Designing a minibinder for an adhesin domain-containing protein

The target, an adhesin domain-containing protein from the Cyanobacteriota/Melainabacteria group: MQISRINSYSTPIIANKNTTKIARIDNNKIKADTVQFSGSNAKTEKVENTEGSFANQKFNVSCSTTLTKRTLKGAVGDTNFSICNNGKFLKSNTLTGNVNGKDINLTIKESIFSKKIVGDIGGEPVDLKASESWGGYNIKGKFKDKDINVKLDSKFVGYKLSSDNMSLRIKNKKLFGNDIKVEGTYNEDPELIPLLLDAVYNLQEEEMIMALVIA

The starting binder, 93 residues long: ESDLEARATLNYLRMFLTDQLRKEQASANANQDLIDVIKDIIAAAEDTLASGRYAESPVIVELDPEKDEARVYSGGVLLVIDEDDKLSFEDLN

Predicted starting complex, target first:
Amino acid sequence: MQISRINSYSTPIIANKNTTKIARIDNNKIKADTVQFSGSNAKTEKVENTEGSFANQKFNVSCSTTLTKRTLKGAVGDTNFSICNNGKFLKSNTLTGNVNGKDINLTIKESIFSKKIVGDIGGEPVDLKASESWGGYNIKGKFKDKDINVKLDSKFVGYKLSSDNMSLRIKNKKLFGNDIKVEGTYNEDPELIPLLLDAVYNLQEEEMIMALVIA
Amino acid sequence: ESDLEARATLNYLRMFLTDQLRKEQASANANQDLIDVIKDIIAAAEDTLASGRYAESPVIVELDPEKDEARVYSGGVLLVIDEDDKLSFEDLN
Repeated sequence: MQISRINSYSTPIIANKNTTKIARIDNNKIKADTVQFSGSNAKTEKVENTEGSFANQKFNVSCSTTLTKRTLKGAVGDTNFSICNNGKFLKSNTLTGNVNGKDINLTIKESIFSKKIVGDIGGEPVDLKASESWGGYNIKGKFKDKDINVKLDSKFVGYKLSSDNMSLRIKNKKLFGNDIKVEGTYNEDPELIPLLLDAVYNLQEEEMIMALVIA
Repeated sequence: ESDLEARATLNYLRMFLTDQLRKEQASANANQDLIDVIKDIIAAAEDTLASGRYAESPVIVELDPEKDEARVYSGGVLLVIDEDDKLSFEDLN
């Protein structure tokens, strides 16, 4: 039986001025949907919307999560995307969707210390390996015949994405939230954006699950 | 729910500080005062996690999204975790 590893354990963090309690990030919710997460089970869909900037480009994204799926829909500048991670946290799962009119068709297969990400975007091959490292992942391989080497680092507050052509700081508004702001420079292929965003949201969800289940 | 958030926050802090402690102890120029502060906070977090009495937690974590910092208050000490995971601390009394 598959065990849930979704954002269903994320609850709204209500920040207040009480200094005698554990500090909580107020989720001043950009948008609320009909789905409310409250320690609920697999039946609850949680949707969070973000508007802002992504490396000086206009940015919006809707993050919808269930027990087994994460769907990101949005835009960074002129790059429009949707990406659905179906079977998140399973040993084998898929990424499907669209980026600027090109179909995303990727399979993720997990091994002991790495994940292989293979398939195509618009018929152009993608063959990447995400290897576990301290506090994150190193993502290396071929993206449409280009070599990429991306480091995803988890910080106590937020994340960093870096490569020869990218230096991004991803800032969360709460410790375990999907509302993010992205600052820095981005000169990688725009079609890489939805994959990188899914990786960040996936790492955050893994960290939240770990924090909830470890005594 | 509040207890669930508190438990997740304390565990996340404990795991992060355990890793930071290992790194500082392995440093050629280890700061013993920082090591002692980190150990005290870990112990306080572990005590709260074991008791389940989160409303009485001596460890308070405050996030400042404007500065990209976490501020951890415990036992009259403030530990600051900056945007690059660099640690600093000060005595509040």

The site centres on hydrophobic target residues: F156, L175 and F176 in loops, and A211, L212 and I214 near the chain's end. The binder's first helix lies across them, while its strands and loops reach target F156 and the basic K155, R169 and K171. All structures and effects here are computed, and none has been confirmed by experiment. Each candidate is made from, and compared with, the best design so far, called the template.

What happens with E to Q at position 5 and V to I at position 59?

Prediction: Little change is expected, and the template stays. Neither binder residue has a steady partner beforehand. Afterwards Q5, in the first helix, only grazes target I30 and F176, and loop residue 59 remains unengaged.

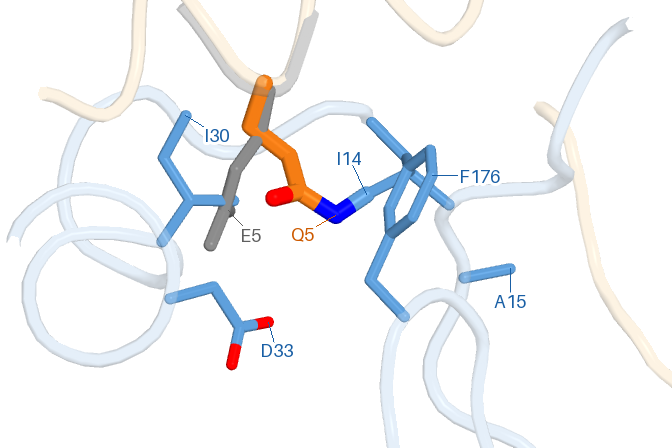
E to Q at position 5, with the old side chain gray, the new one orange, and target residues including I30 and F176 blue. In every panel, a dashed line is a polar contact in that particular model; some don't hold up in repeat predictions, and the text doesn't count them.

What about E to H at position 1 with D to L at position 85?

Prediction: The pair is expected to hurt greatly. Binder E1 has no stable contact, whereas strand residue D85 rests against target K155 and hydrogen-bonds to the F156 backbone. Leucine's side chain cannot hydrogen-bond, a possible cause, but the candidate cannot be placed reliably.

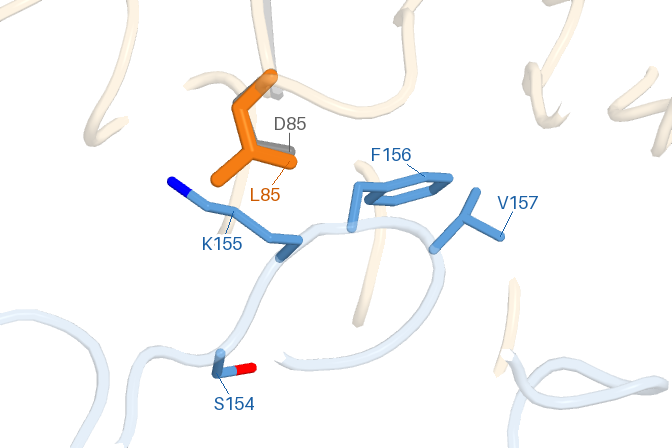
D to L at position 85, overlaid on the template's pose by target K155 and F156.

How does the first helix take N to R at position 11 and D to R at position 19?

Prediction: These substitutions are expected to hurt. Binder N11 hydrogen-bonds to the target backbone at A211 and I214; arginine keeps only the I214 bond. Previously unengaged, position 19 now meets target W134, but the binder shifts and its E83 loses a hydrogen bond to target R169. The lost bonds may outweigh the new packing.

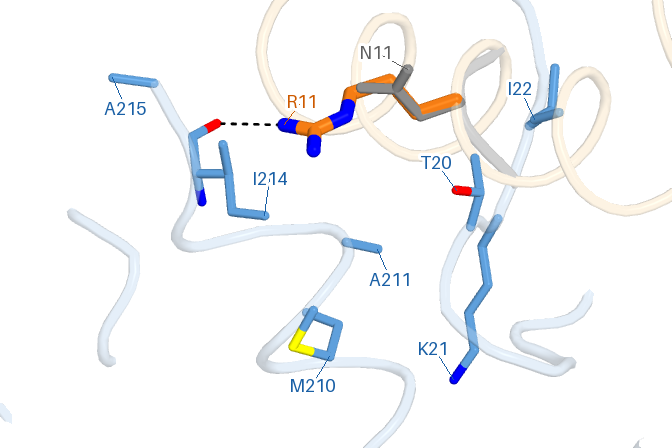
N to R at position 11, with target M210, A211 and I214.

What follows from S to D at position 2 and E to Q at position 69?

Prediction: The effect should be negligible. Binder loop position 2 finds no partner either way, and strand position 69 brushes target V157 with or without its charge.

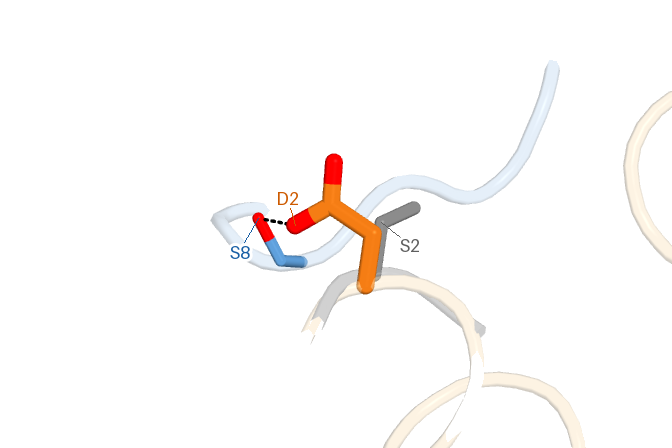
S to D at position 2, with target S8.

And L to Q at position 4 with F to V at position 16?

Prediction: This is expected to hurt badly. In the first helix, position 4 still skims target L212 and position 16 still meets target F156, though the pose shifts. Valine may fill less of the space than an aromatic ring, but the two substitutions cannot be separated here.

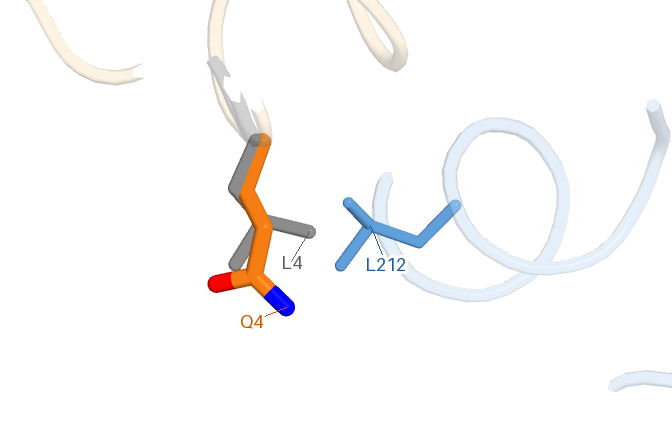
L to Q at position 4, with target L212.

What does D to N at position 85 do alone?

Prediction: It is expected to help, and this candidate becomes the template. Like aspartate, asparagine lies against target K155 and bonds to the F156 backbone, so the contacts do not explain the gain. Perhaps a neutral amide of similar size is easier to bury there.

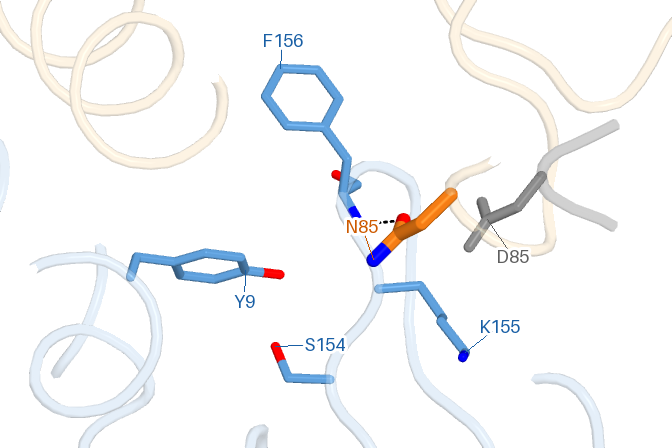
D to N at position 85, with target S154, K155 and F156.

How about F to L at position 16 and A to V at position 70?

Prediction: Together they are expected to hurt severely. Binder F16 and A70 approach target F156 from the helix and the second strand. Shrinking one and enlarging the other may misshape the pocket for that ring, though no dependable pose is available to check.

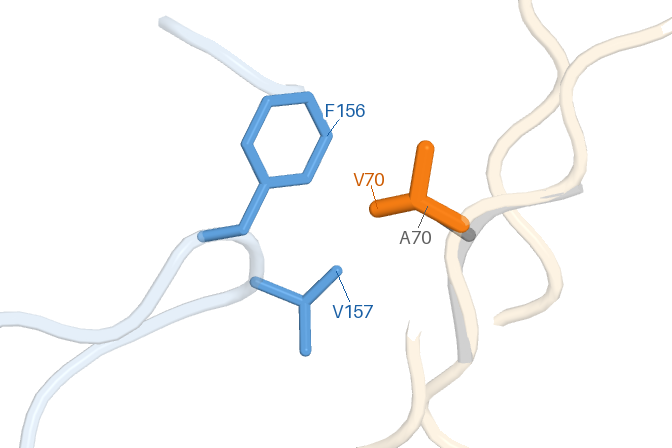
A to V at position 70, overlaid on the template's pose by target F156 and V157.

What comes of K to L at position 67?

Prediction: No real difference is expected, so lysine stays. Neither side chain holds onto the target from this binder loop, although neighbouring D68 stops packing against target K171.

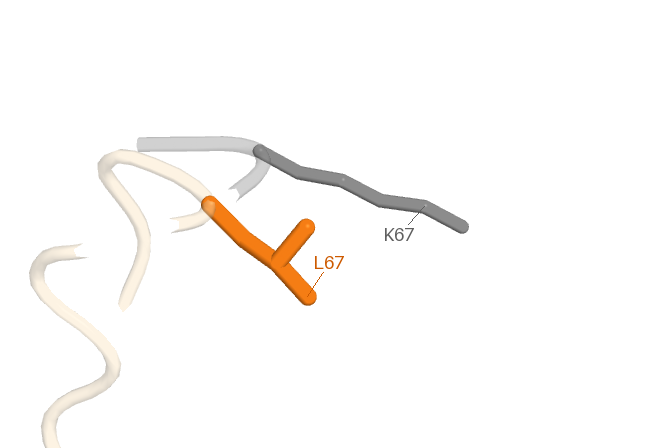
K to L at position 67, with no target residue near enough to draw.

What about S to T at position 2 with Y to K at position 12?

Prediction: The pair is expected to help, and both enter the template. Binder position 2 remains unengaged. In the helix, Y12 lies against target F156, L175, F176 and A211; lysine lets go of A211, keeps the rest and hydrogen-bonds to the F156 backbone. Its hydrocarbon stem and polar tip may suit this patch, though its contribution is not isolated.

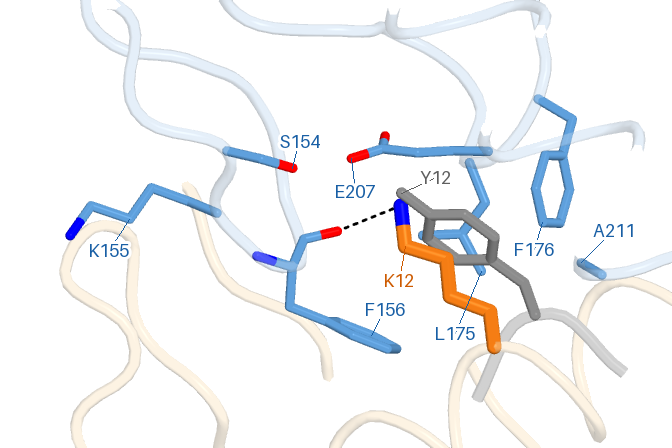
Y to K at position 12, with target F156, L175, F176 and E207.

How do R to F at position 14 and D to V at position 68 fare?

Prediction: They are expected to hurt greatly. Helix position 14 loses its faint touch on target I214. In the binder's loop, valine sits against target V157 and K171 but cannot keep aspartate's salt bridge to K171, which may account for part of the damage.

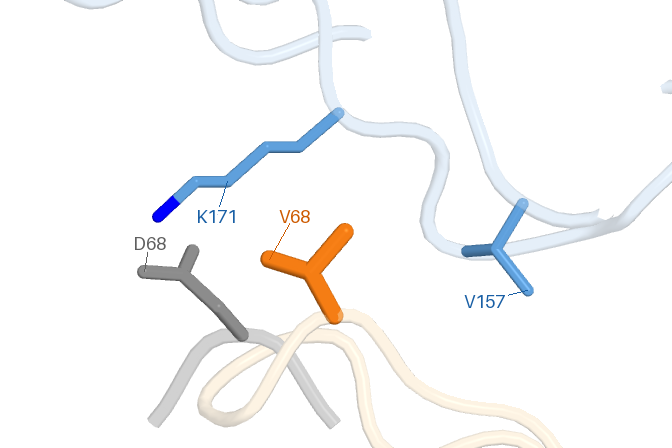
D to V at position 68, with target V157 and K171.

What is the effect of D to Y at position 84?

Prediction: This substitution is expected to hurt. Binder loop residue D84 forms a salt bridge with target R169, while tyrosine finds no lasting partner. Packing also lapses between binder K12 and target L175, and between binder E83 and target R169. Binder D68 now pairs with that arginine, apparently without making up the loss.

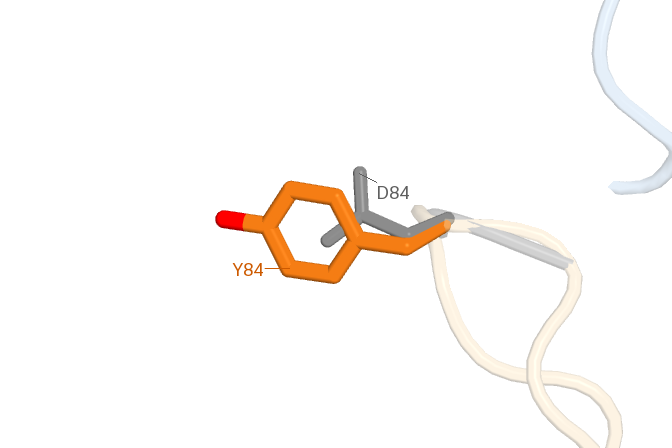
D to Y at position 84, with no target residue within drawing range.

And K to E at position 12 with I to M at position 81?

Prediction: The combination is expected to hurt badly. In the template, both K12 and strand residue I81 contact target F156; the candidate has no trustworthy placement. Reversing the charge near target E207, or trading a branched side chain for a flexible one, could be responsible.

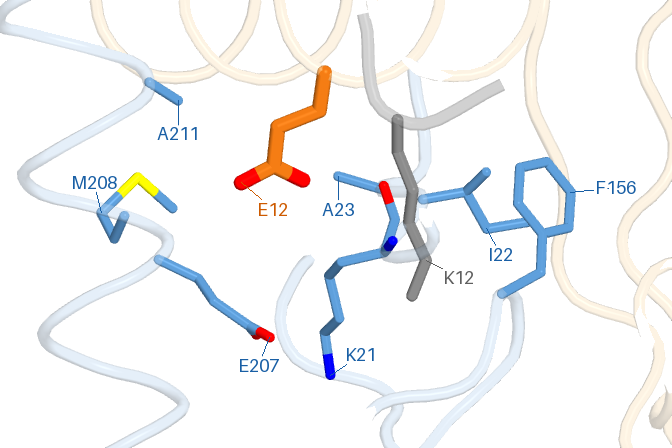
K to E at position 12, with target F156, E207 and A211.

What happens with F to M at position 16 and D to G at position 84?

Prediction: These are expected to hurt severely. Methionine still reaches target F156, but glycine gives up the salt bridge to target R169 and only grazes K155. New contacts from binder R7 to target I214 and binder V61 to target F156 seem too little to replace the ring and the charge.

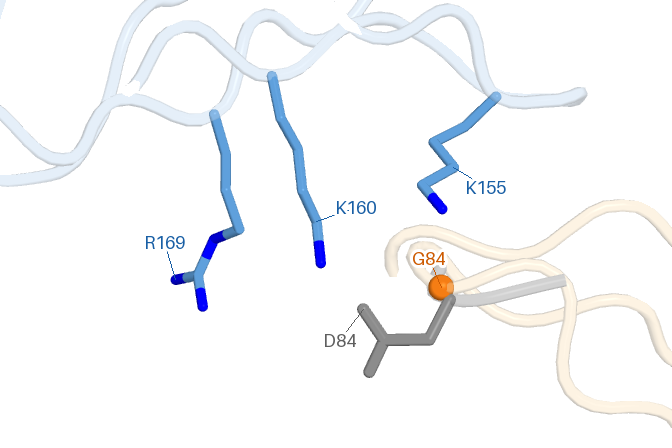
D to G at position 84, with target K155, K160 and R169.

How does the helix take L to F at position 4 and F to Y at position 16?

Prediction: The pair is expected to hurt. Binder L4 packs against target L212 in this template, whereas phenylalanine merely brushes it and target T34. Tyrosine keeps the contact with target F156, but the binder adopts a different pose, perhaps to accommodate extra bulk at either position.

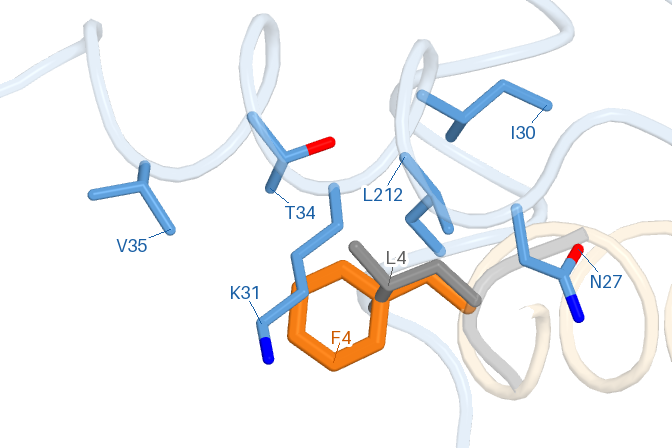
L to F at position 4, with target T34 and L212.

What about F to I at position 16 with L to E at position 63?

Prediction: This is expected to hurt greatly. Binder F16 leans on target F156, and strand residue L63 on target K174 and L175. The new arrangement is too uncertain to read, but losing the ring or putting a charge against target L175 could each disrupt hydrophobic packing.

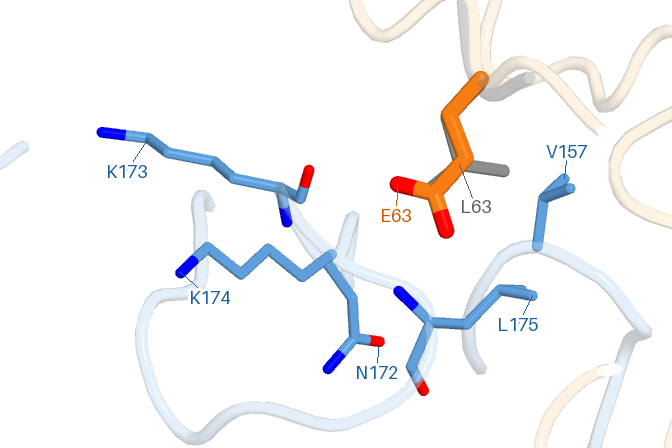
L to E at position 63, overlaid on the template's pose by target V157, K174 and L175.

What follows from D to S at position 64 and K to L at position 67?

Prediction: Together they are expected to help, giving a new template. Neither loop position has a steady partner beforehand, and S64 still has none, but L67 now lies against target K171 and K173. Binder D68 loses its packing and salt bridge with target K171, while the backbone of binder E66 bonds to that lysine. Binder R7 gains a bond to the target's I214 backbone, and binder L63 reaches target V157. Leucine alone makes no difference on an earlier template, so serine may let the loop settle where leucine is useful.

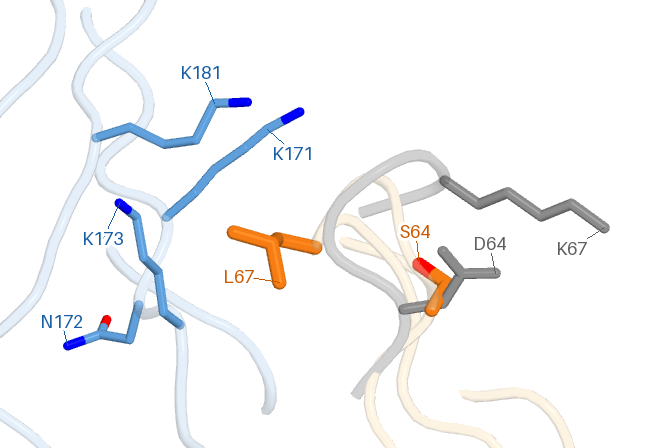
K to L at position 67 and D to S at position 64, with target K171, N172 and K173.

What does F to L at position 16 do by itself?

Prediction: It is expected to hurt. Leucine still meets target F156, and binder N11 gains packing against target I214. However, binder K12, L63 and E66 lose their respective contacts with target L175, V157 and K171. The larger ring probably helps seat the rest of the interface.

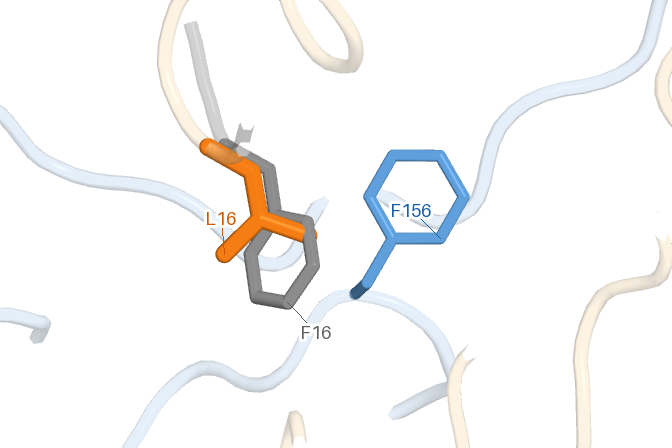
F to L at position 16, with target F156.

How do E to Y at position 66 and N to E at position 85 fare?

Prediction: They are expected to hurt badly. In the template, E66 bonds through its backbone to target K171, and N85 bonds to the target's F156 backbone. No credible pose emerges for the candidate. A longer, charged residue may fit poorly at 85, or tyrosine may disturb the loop.

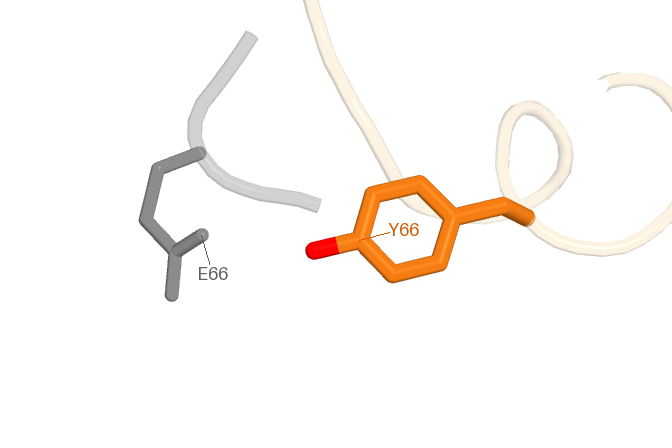
E to Y at position 66, overlaid on the template's pose with no target residue near enough to draw.

The best design carries S to T at position 2, Y to K at 12, D to S at 64, K to L at 67 and D to N at 85. It is predicted to be far better than the start, with a confidently modelled interface.

Its sequence: ETDLEARATLNKLRMFLTDQLRKEQASANANQDLIDVIKDIIAAAEDTLASGRYAESPVIVELSPELDEARVYSGGVLLVIDEDNKLSFEDLN

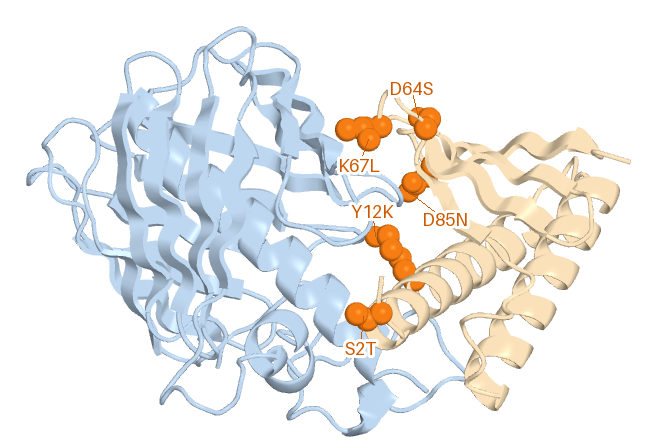
The final complex, with the target pale blue, the binder pale orange and the substituted side chains as orange spheres.

Against this target, the predictions favor enclosing its F156 with binder K12, L13, F16, A70 and I81. Phenylalanine is preferred at 16: every candidate replacing it does worse, although only leucine is tested alone. Lysine at 12, introduced alongside T2, also spans target L175 and F176. Along the same helix, binder L4 and A8 cover target L212, while the polar R7 and N11 hydrogen-bond to the backbone near the target's end.

Around that core, the predictions favor a short neutral amide at binder position 85, aspartate at 84 for target R169, and leucines at 63 and 67, the latter with S64, against the target's lysine-rich stretch from K171 to L175. They disfavor removing the charge at 84 and, on the weaker evidence of paired substitutions, arginine at 11, leucine at 85, and glutamate at 12, 63 or 85. Basic residues border the site, but adding acidic side chains is no general route to tighter predicted binding.